# A helical minibinder for ribosomal protein bL21

The target was bL21, a protein of the bacterial large ribosomal subunit. The site lay across several strands and their adjoining loops, where a hydrophobic patch bordered a more polar stretch bearing lysines.

Target sequence: MYAVIKTGGKQYKVQPNDLVEVERIKGEPGTKIVFGEVLAIGDTGKIEVGSPFIKDSSVEAEIVDQYRGEKLTVFKMKRRKSYRRKKGHRQEITQVKINSIKN

Starting binder, 85 residues: SEEMRRRMSKGSSAAEALRARGVSEGDALLVYTIIMLALYEVPGHPMEEVLRVLEERARRELLPHEYEKHKGLMRKVVREAYASQ

In silico complex, binder last:
Amino acid sequence: MYAVIKTGGKQYKVQPNDLVEVERIKGEPGTKIVFGEVLAIGDTGKIEVGSPFIKDSSVEAEIVDQYRGEKLTVFKMKRRKSYRRKKGHRQEITQVKINSIKN
Amino acid sequence: SEEMRRRMSKGSSAAEALRARGVSEGDALLVYTIIMLALYEVPGHPMEEVLRVLEERARRELLPHEYEKHKGLMRKVVREAYASQ
Repeated sequence: MYAVIKTGGKQYKVQPNDLVEVERIKGEPGTKIVFGEVLAIGDTGKIEVGSPFIKDSSVEAEIVDQYRGEKLTVFKMKRRKSYRRKKGHRQEITQVKINSIKN
Repeated sequence: SEEMRRRMSKGSSAAEALRARGVSEGDALLVYTIIMLALYEVPGHPMEEVLRVLEERARRELLPHEYEKHKGLMRKVVREAYASQ
């Protein structure tokens, strides 16, 4: 059974017990969270898609880690000379464990 | 309504095309979802406008790796769904 959720402006395909890296969500490891923006649920060839969200559905998860990801290379500079220096942003990432899909 | 029926017919054709390609269950759900969102967003469902909206949403809302992985498939599945009508 899979779901597609939207969080932080991005879509994620998830199933129970997945570890998923999403855009930062406030909370310490152990915090339980609920993703209410469920775009679709699929199980064994049967698919339901919301308009845009499936009513009365959610994905329950738990924060397992908070860290900064790999550096993002930022090409905002018009000048080419400094682009080889990899001093970058690190995006803030929340790792979550998917516990259940409620439909 | 007749517009809802047309959306459902095109959605069913897209789902069949995805299944026929042996796409994993998770990938099929992701691709089908964004196609259906594009169909819902475009009144009257002219194919070229659906494809344009689909591309715009996919670039914005899919993870970069997922967009690159599926961009060709998304277009192909939509075109096939329209050709079967």

All structures and binding outcomes here were predictions, with no experimental measurements behind them.

At the start, the binder's second helix lay along the hydrophobic patch, while its third helix and the following loop met the polar stretch. Each round changed the best design so far and was compared with it. Substitutions always refer to the binder.

## The second helix and the loops

Round 1 combined L29A and L62F, and the predicted strength of binding shrank sharply. Binder Leu29 had nestled among target Tyr2, Ala3, Val4, Ala40, Ile41, Gly42 and Ile47, whereas alanine reached only Tyr2. Binder Leu62 had rested against target Gln11, which phenylalanine merely grazed, and the salt bridges to target Lys13 also disappeared. An emptied hydrophobic pocket was a plausible cause, although the two substitutions were not separated. Neither was kept.

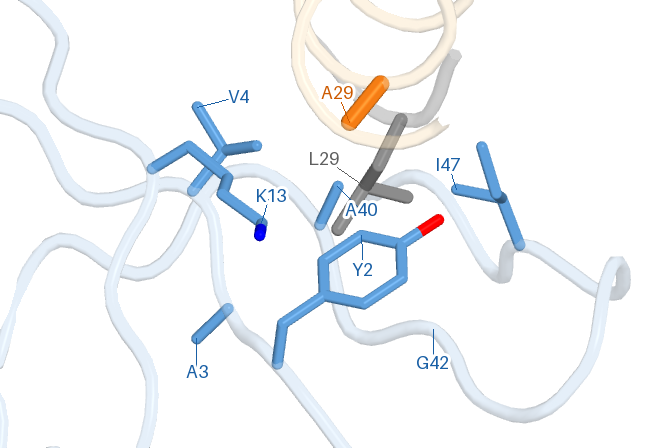
L29A among target Tyr2, Val4 and Ile47, with the old side chain gray, the new one orange and target residues blue. Throughout, dashed lines are the polar contacts of just the one model drawn; the discussion ignores those that don't recur across predictions.

In round 2, the model suggested that E25R, L29Y and Y40V greatly hindered recognition of the target. Binder Glu25 had touched target Tyr2 and hydrogen-bonded to the Thr44 backbone, while binder Tyr40 had leaned on target Ser51. The variant could not be placed reliably, so its contacts were unknown. Reversing a charge, bringing a hydroxyl into the pocket or shortening residue 40 could each have contributed.

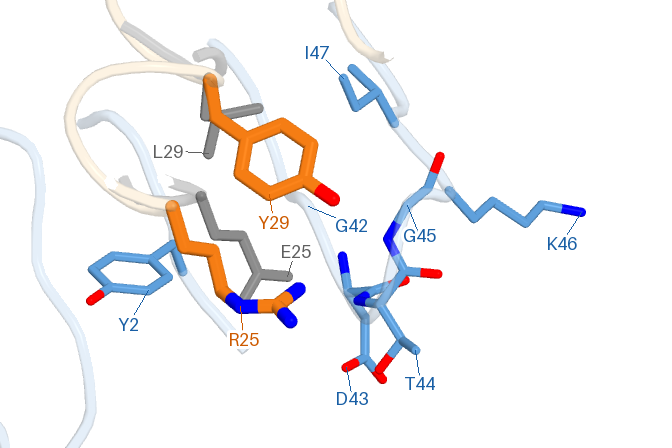
L29Y and E25R, overlaid on the earlier pose, near target Tyr2, Thr44 and Ile47.

Under H45F and L63P, in round 3, predicted binding was severely impaired. Both positions lay in binder loops: His45 had made no lasting target contact, while Leu63 had lain against target Lys10 and Tyr12. No dependable complex emerged. Proline restricts the backbone and phenylalanine adds a hydrophobic ring, so either might have disturbed its loop. The starting design stayed in place.

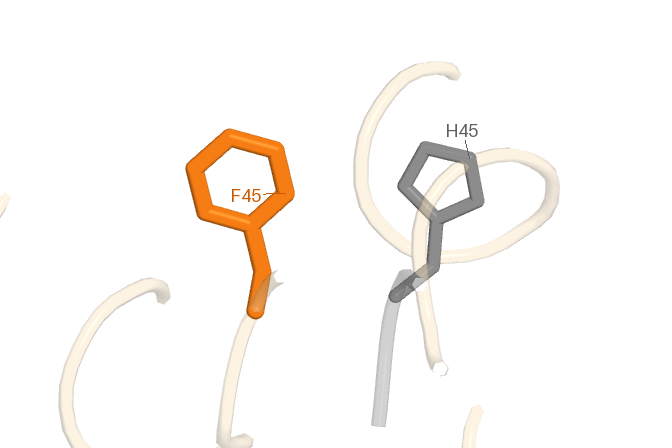
H45F, overlaid on the earlier pose, with no target residue close enough to draw.

## The outer helices

Carrying R7L and V77I, the binder of round 4 was predicted to bind better than the best design so far, and both were carried forward. Neither position, in the first and fourth helices respectively, touched the target steadily before or after, and binder Leu63 even lost its contact with target Lys10. The contacts did not explain the gain, though an effect on the binder's own fold was possible.

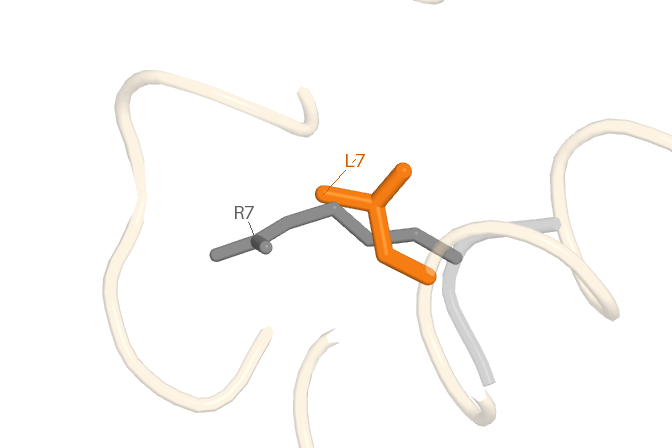
R7L, with no target residue close enough to draw.

## The hydrophobic patch and its polar border

When the binder underwent G26Y in round 5, its complex was expected to form much less readily. Binder Gly26, in the second helix, had only brushed target Tyr2 and Lys13, and the tyrosine variant found no convincing placement. Glycine lacks a side chain and lets a helix approach closely, so there was probably no room for an aromatic ring. Glycine was retained.

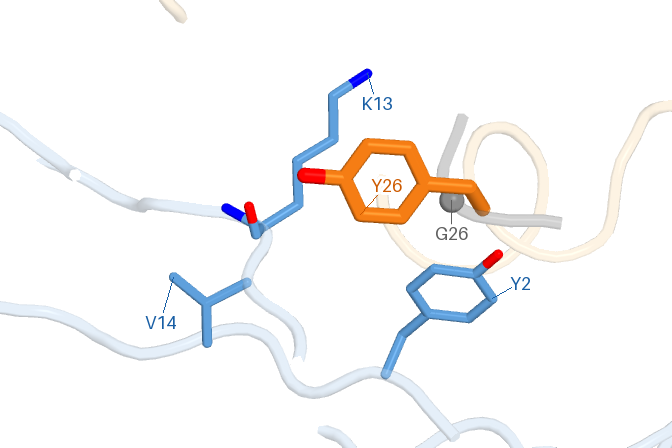
G26Y beside target Tyr2, Lys13 and Val14.

For the L29F, T33K and L37V variant of round 6, computed binding strength fell steeply. All three lay along the second helix, where binder Leu29 had filled its pocket, Thr33 had met target Ala40, and Leu37 had covered target Leu39 and Pro52. The new arrangement was uncertain. Burying lysine's charge on a nonpolar surface would be costly, and valine has less reach than leucine, but neither explanation was tested alone.

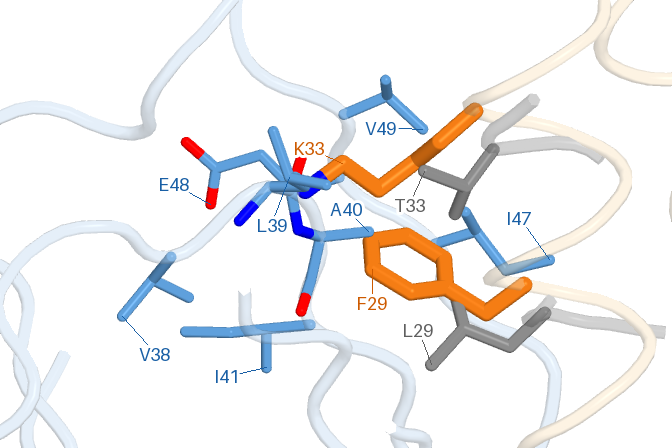
L29F and T33K, overlaid on the earlier pose, near target Leu39, Ala40 and Ile47.

The model suggested that L37N, E61D and L63Q, in round 7, strongly hindered recognition. Binder Glu61, in the third helix, had formed a salt bridge with target Lys6 and hydrogen bonds with target Gln11, including one between backbones. Aspartate kept the charge on a shorter arm, while the other substitutions put polar amides where leucines had met target Leu39, Pro52 and Tyr12. Without a trustworthy pose, the loss could not be apportioned.

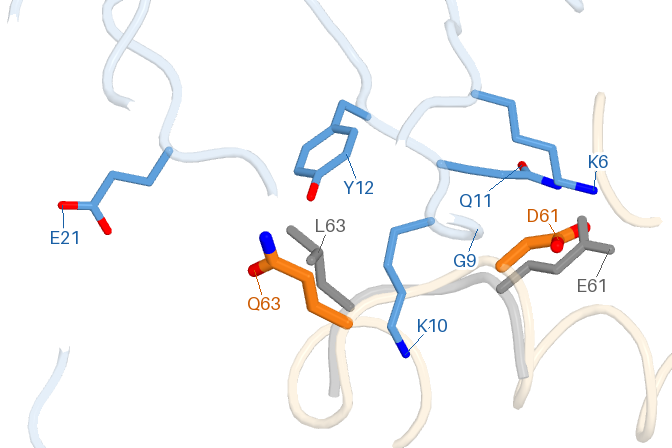
E61D and L63Q, overlaid on the earlier pose, near target Lys6, Gln11 and Tyr12.

In round 8, under G26S, E61M and L63H, modelled binding was badly impaired, and the binder's position was again unresolved. Serine added bulk where glycine had sat close to the target, methionine could not pair with the charge of target Lys6, and histidine offered target Tyr12 a more polar partner. Any of these might have mattered.

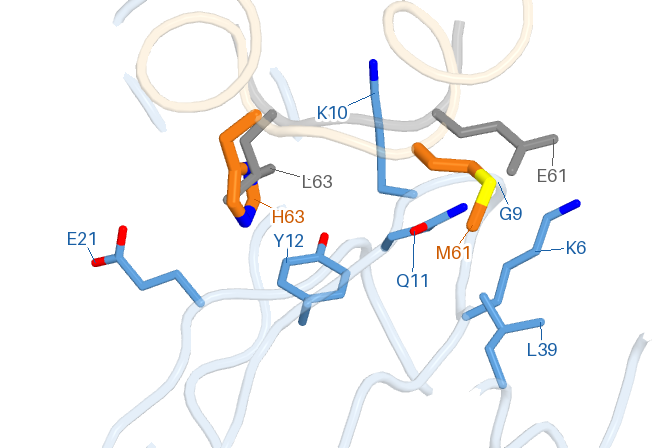
E61M and L63H, overlaid on the earlier pose, near target Lys6, Gln11 and Tyr12.

Carrying S12I, L29I and E61D, the binder of round 9 was predicted to bind far worse than the best design so far. Position 12 stayed off the interface. Binder Ile29 gained target Ala40 but lost Ala3 and Gly42, and neighbouring Leu30 left target Val4. Binder Asp61 kept the backbone hydrogen bond to target Gln11, but lost the other bond to it and the Lys6 salt bridge. Shape and reach seemed to matter even when chemical character was conserved.

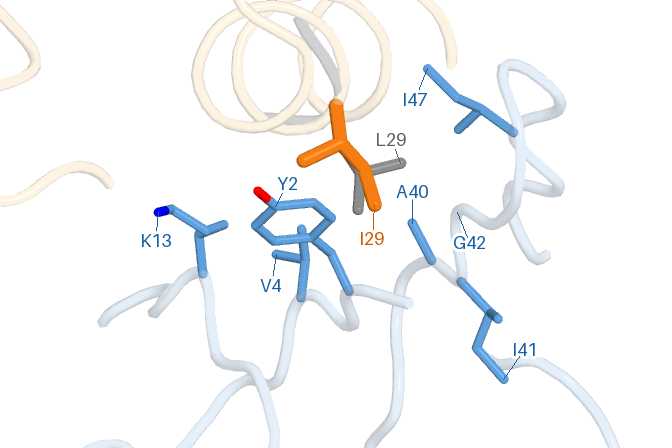
L29I among target Tyr2, Val4, Ala40 and Ile47.

With E25S and E61P, in round 10, the complex was expected to form far less readily, and no reliable pose was found. Serine shortened a side chain that had rested on target Tyr2. Proline removed the charge facing target Lys6 and, lacking a backbone amide hydrogen, may have distorted the third helix. The round 4 design remained the best so far.

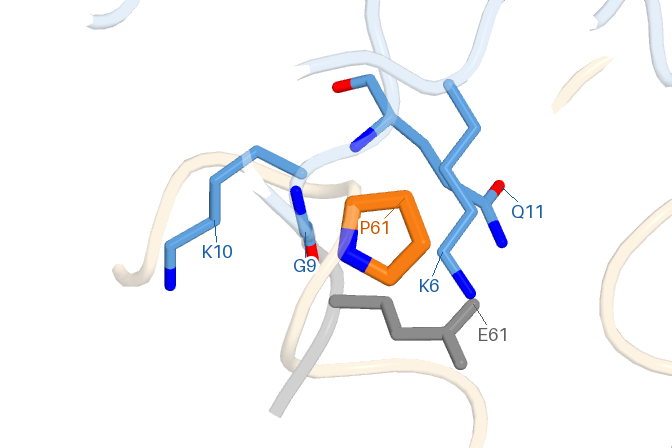
E61P, overlaid on the earlier pose, near target Lys6, Lys10 and Gln11.

## The far end of the second helix

For the Y40Q variant of round 11, the predicted strength of binding grew. Binder Tyr40 had simply leaned on target Ser51, whereas glutamine hydrogen-bonded to the backbone of target Gly50. Loops often leave backbone groups free to bond, which probably made a flexible amide the better partner here. The substitution was carried forward.

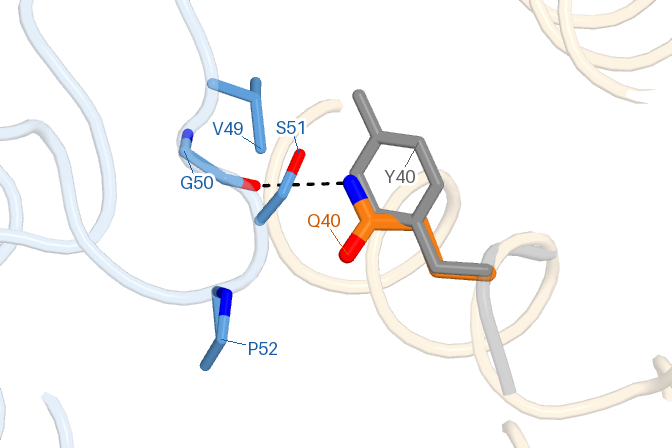
Y40Q beside target Val49, Gly50, Ser51 and Pro52.

In round 12, the model suggested that K10I, I34N and M36Y enhanced recognition, and all three were kept. Binder Ile34 had scarcely reached target Gln11, but asparagine hydrogen-bonded to it. Tyrosine took over methionine's contact with target Val49, and position 10 stayed off the interface. Nearby, binder Leu37 gained contact with target Val49, and binder Gln40 added a hydrogen bond to target Ser51. Better polar pairing and snugger packing may both have helped, but no substitution could be credited individually.

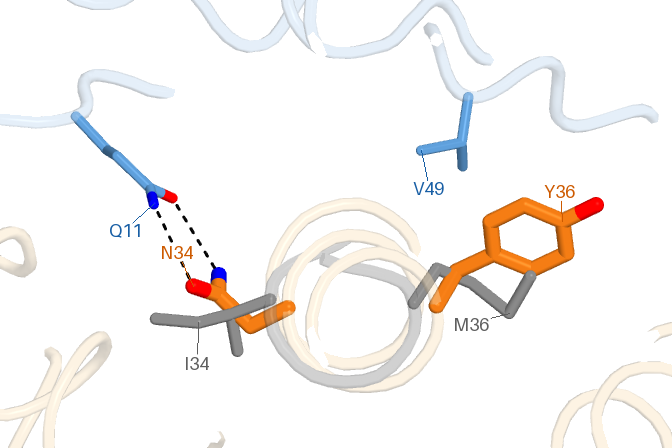
M36Y and I34N with target Val49 and Gln11.

## Across the strands and adjoining loops

Under L30A, in round 13, predicted binding was impaired. Binder Leu30 had pressed against target Val4, while alanine made no steady contact, and adjacent Leu29 lost touch with target Ile41. Leucine apparently both covered Val4 and helped seat its neighbour, and it was retained.

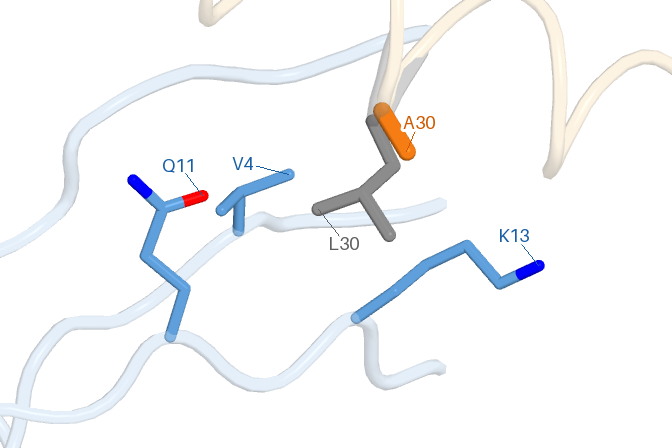
L30A near target Val4, Gln11 and Lys13.

Carrying Y32M, T33F and L62I, the binder of round 14 was computed to bind far worse than the best design so far. Binder Met32 kept tyrosine's contact with target Ile47 but lost Val49, and binder Ile62 only skimmed target Gln11. Binder Phe33 reached beyond target Ala40 to Gln11 and Leu39, yet binder Leu37 came away from Leu39, Val49 and Pro52. The larger ring may have propped the helix off the surface, gaining local contacts at its neighbours' expense.

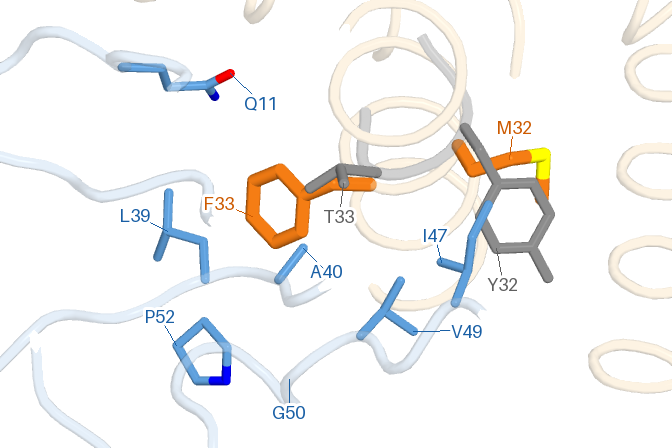
T33F and Y32M near target Leu39, Ala40, Ile47 and Val49.

When the binder underwent E61P alone in round 15, its complex was expected to form much less readily. Glutamate had engaged target Lys6 and Gln11, whereas the proline variant had no credible placement. This substitution was therefore sufficient for a large predicted loss, though the missing side-chain interactions could not be separated from backbone strain.

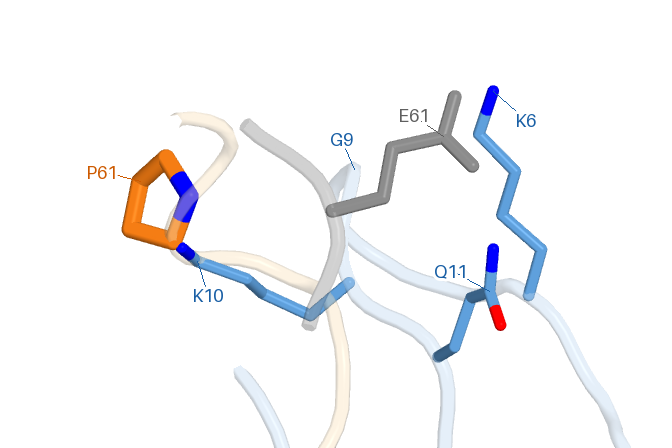
E61P, overlaid on the earlier pose, beside target Lys6, Gly9 and Gln11.

For the Q40Y and L63P variant of round 16, modelled binding strength shrank. Restoring tyrosine traded the hydrogen bonds to target Gly50 and Ser51 for simple contact with Ser51, consistent with round 11. Binder Pro63 kept target Tyr12 but lost Lys10, and binder Leu37 slipped off target Val49. Proline at 63 was thus compatible with a modelled complex here, although its own cost remained unknown.

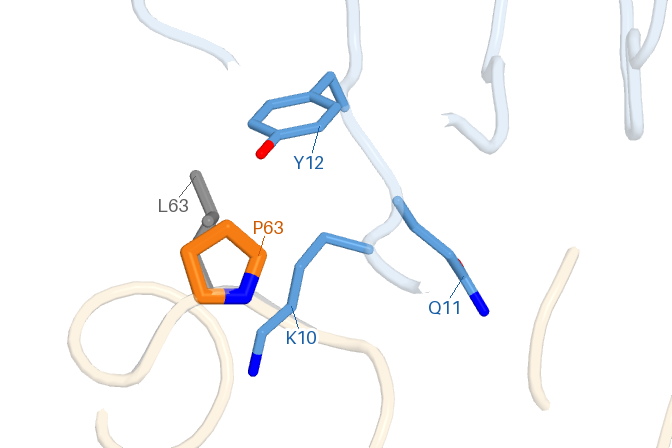
L63P beside target Lys10, Gln11 and Tyr12.

In round 17, the model suggested that L29F and L30M left recognition about the same, and the pair was not adopted. Binder Phe29 kept all of leucine's partners and added target Lys13 and Ala40. Binder Met30 held target Val4 and also touched Lys13, whose salt bridge with binder Asp27 was lost. Extra packing may have offset that loss. The pocket's tolerance of phenylalanine also cast more suspicion on T33K and L37V in round 6.

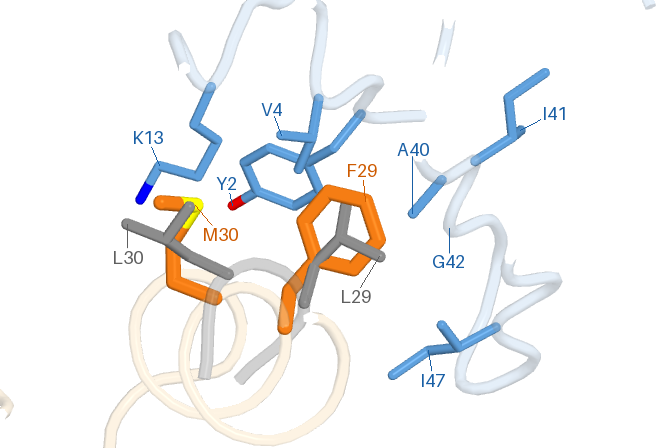
L29F and L30M among target Tyr2, Val4, Lys13 and Ala40.

Under D27K and L37A, in round 18, predicted binding was heavily impaired, and neither was kept. Lysine replaced the salt bridge to target Lys13 with a glancing contact between like charges. Alanine gave up leucine's hold on target Leu39, Val49 and Pro52, and binder Gln40 lost its bond to the Gly50 backbone. New contacts from binder Leu29 to target Ala40 and binder Thr33 to target Leu39 evidently did not compensate.

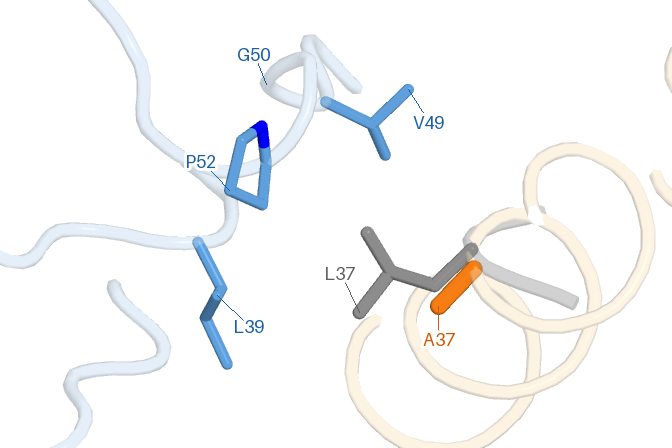
L37A near target Leu39, Val49, Gly50 and Pro52.

## The whole interface

The best design overall came from round 12. It carried R7L, K10I, I34N, M36Y, Y40Q and V77I, had a confidently modelled interface, and was predicted to bind far better than the start.

Final sequence: SEEMRRLMSIGSSAAEALRARGVSEGDALLVYTNIYLALQEVPGHPMEEVLRVLEERARRELLPHEYEKHKGLMRKIVREAYASQ

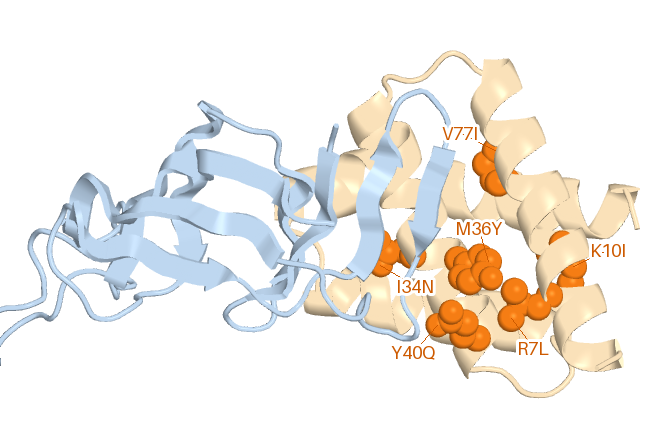
The final complex, with the target pale blue, the binder pale orange and side chains differing from the start as orange spheres.

The predictions favored a second helix with a substantial hydrophobic face: Leu29 in the pocket, Leu30 on target Val4, tyrosines at 32 and 36 on target Val49, and Leu37 against target Leu39 and Pro52. Phenylalanine at 29 with methionine at 30 served about equally well. Around this face, they favored matched polar partners: binder Glu61 for target Lys6 and Gln11, binder Asp27 and Glu66 for target Lys13, binder Asn34 for target Gln11, and binder Gln40 for target Gly50 and Ser51. Binder Leu62 and Leu63 covered the edge from target Lys10 to Tyr12.

The clearest things to avoid, each tested alone, were tyrosine in place of Gly26, alanine at 30 and proline at 61. Combined substitutions argued more tentatively against trimming residues 29 or 37, placing bulk or charge at 33, shortening Glu61, or turning a positive charge toward target Lys13.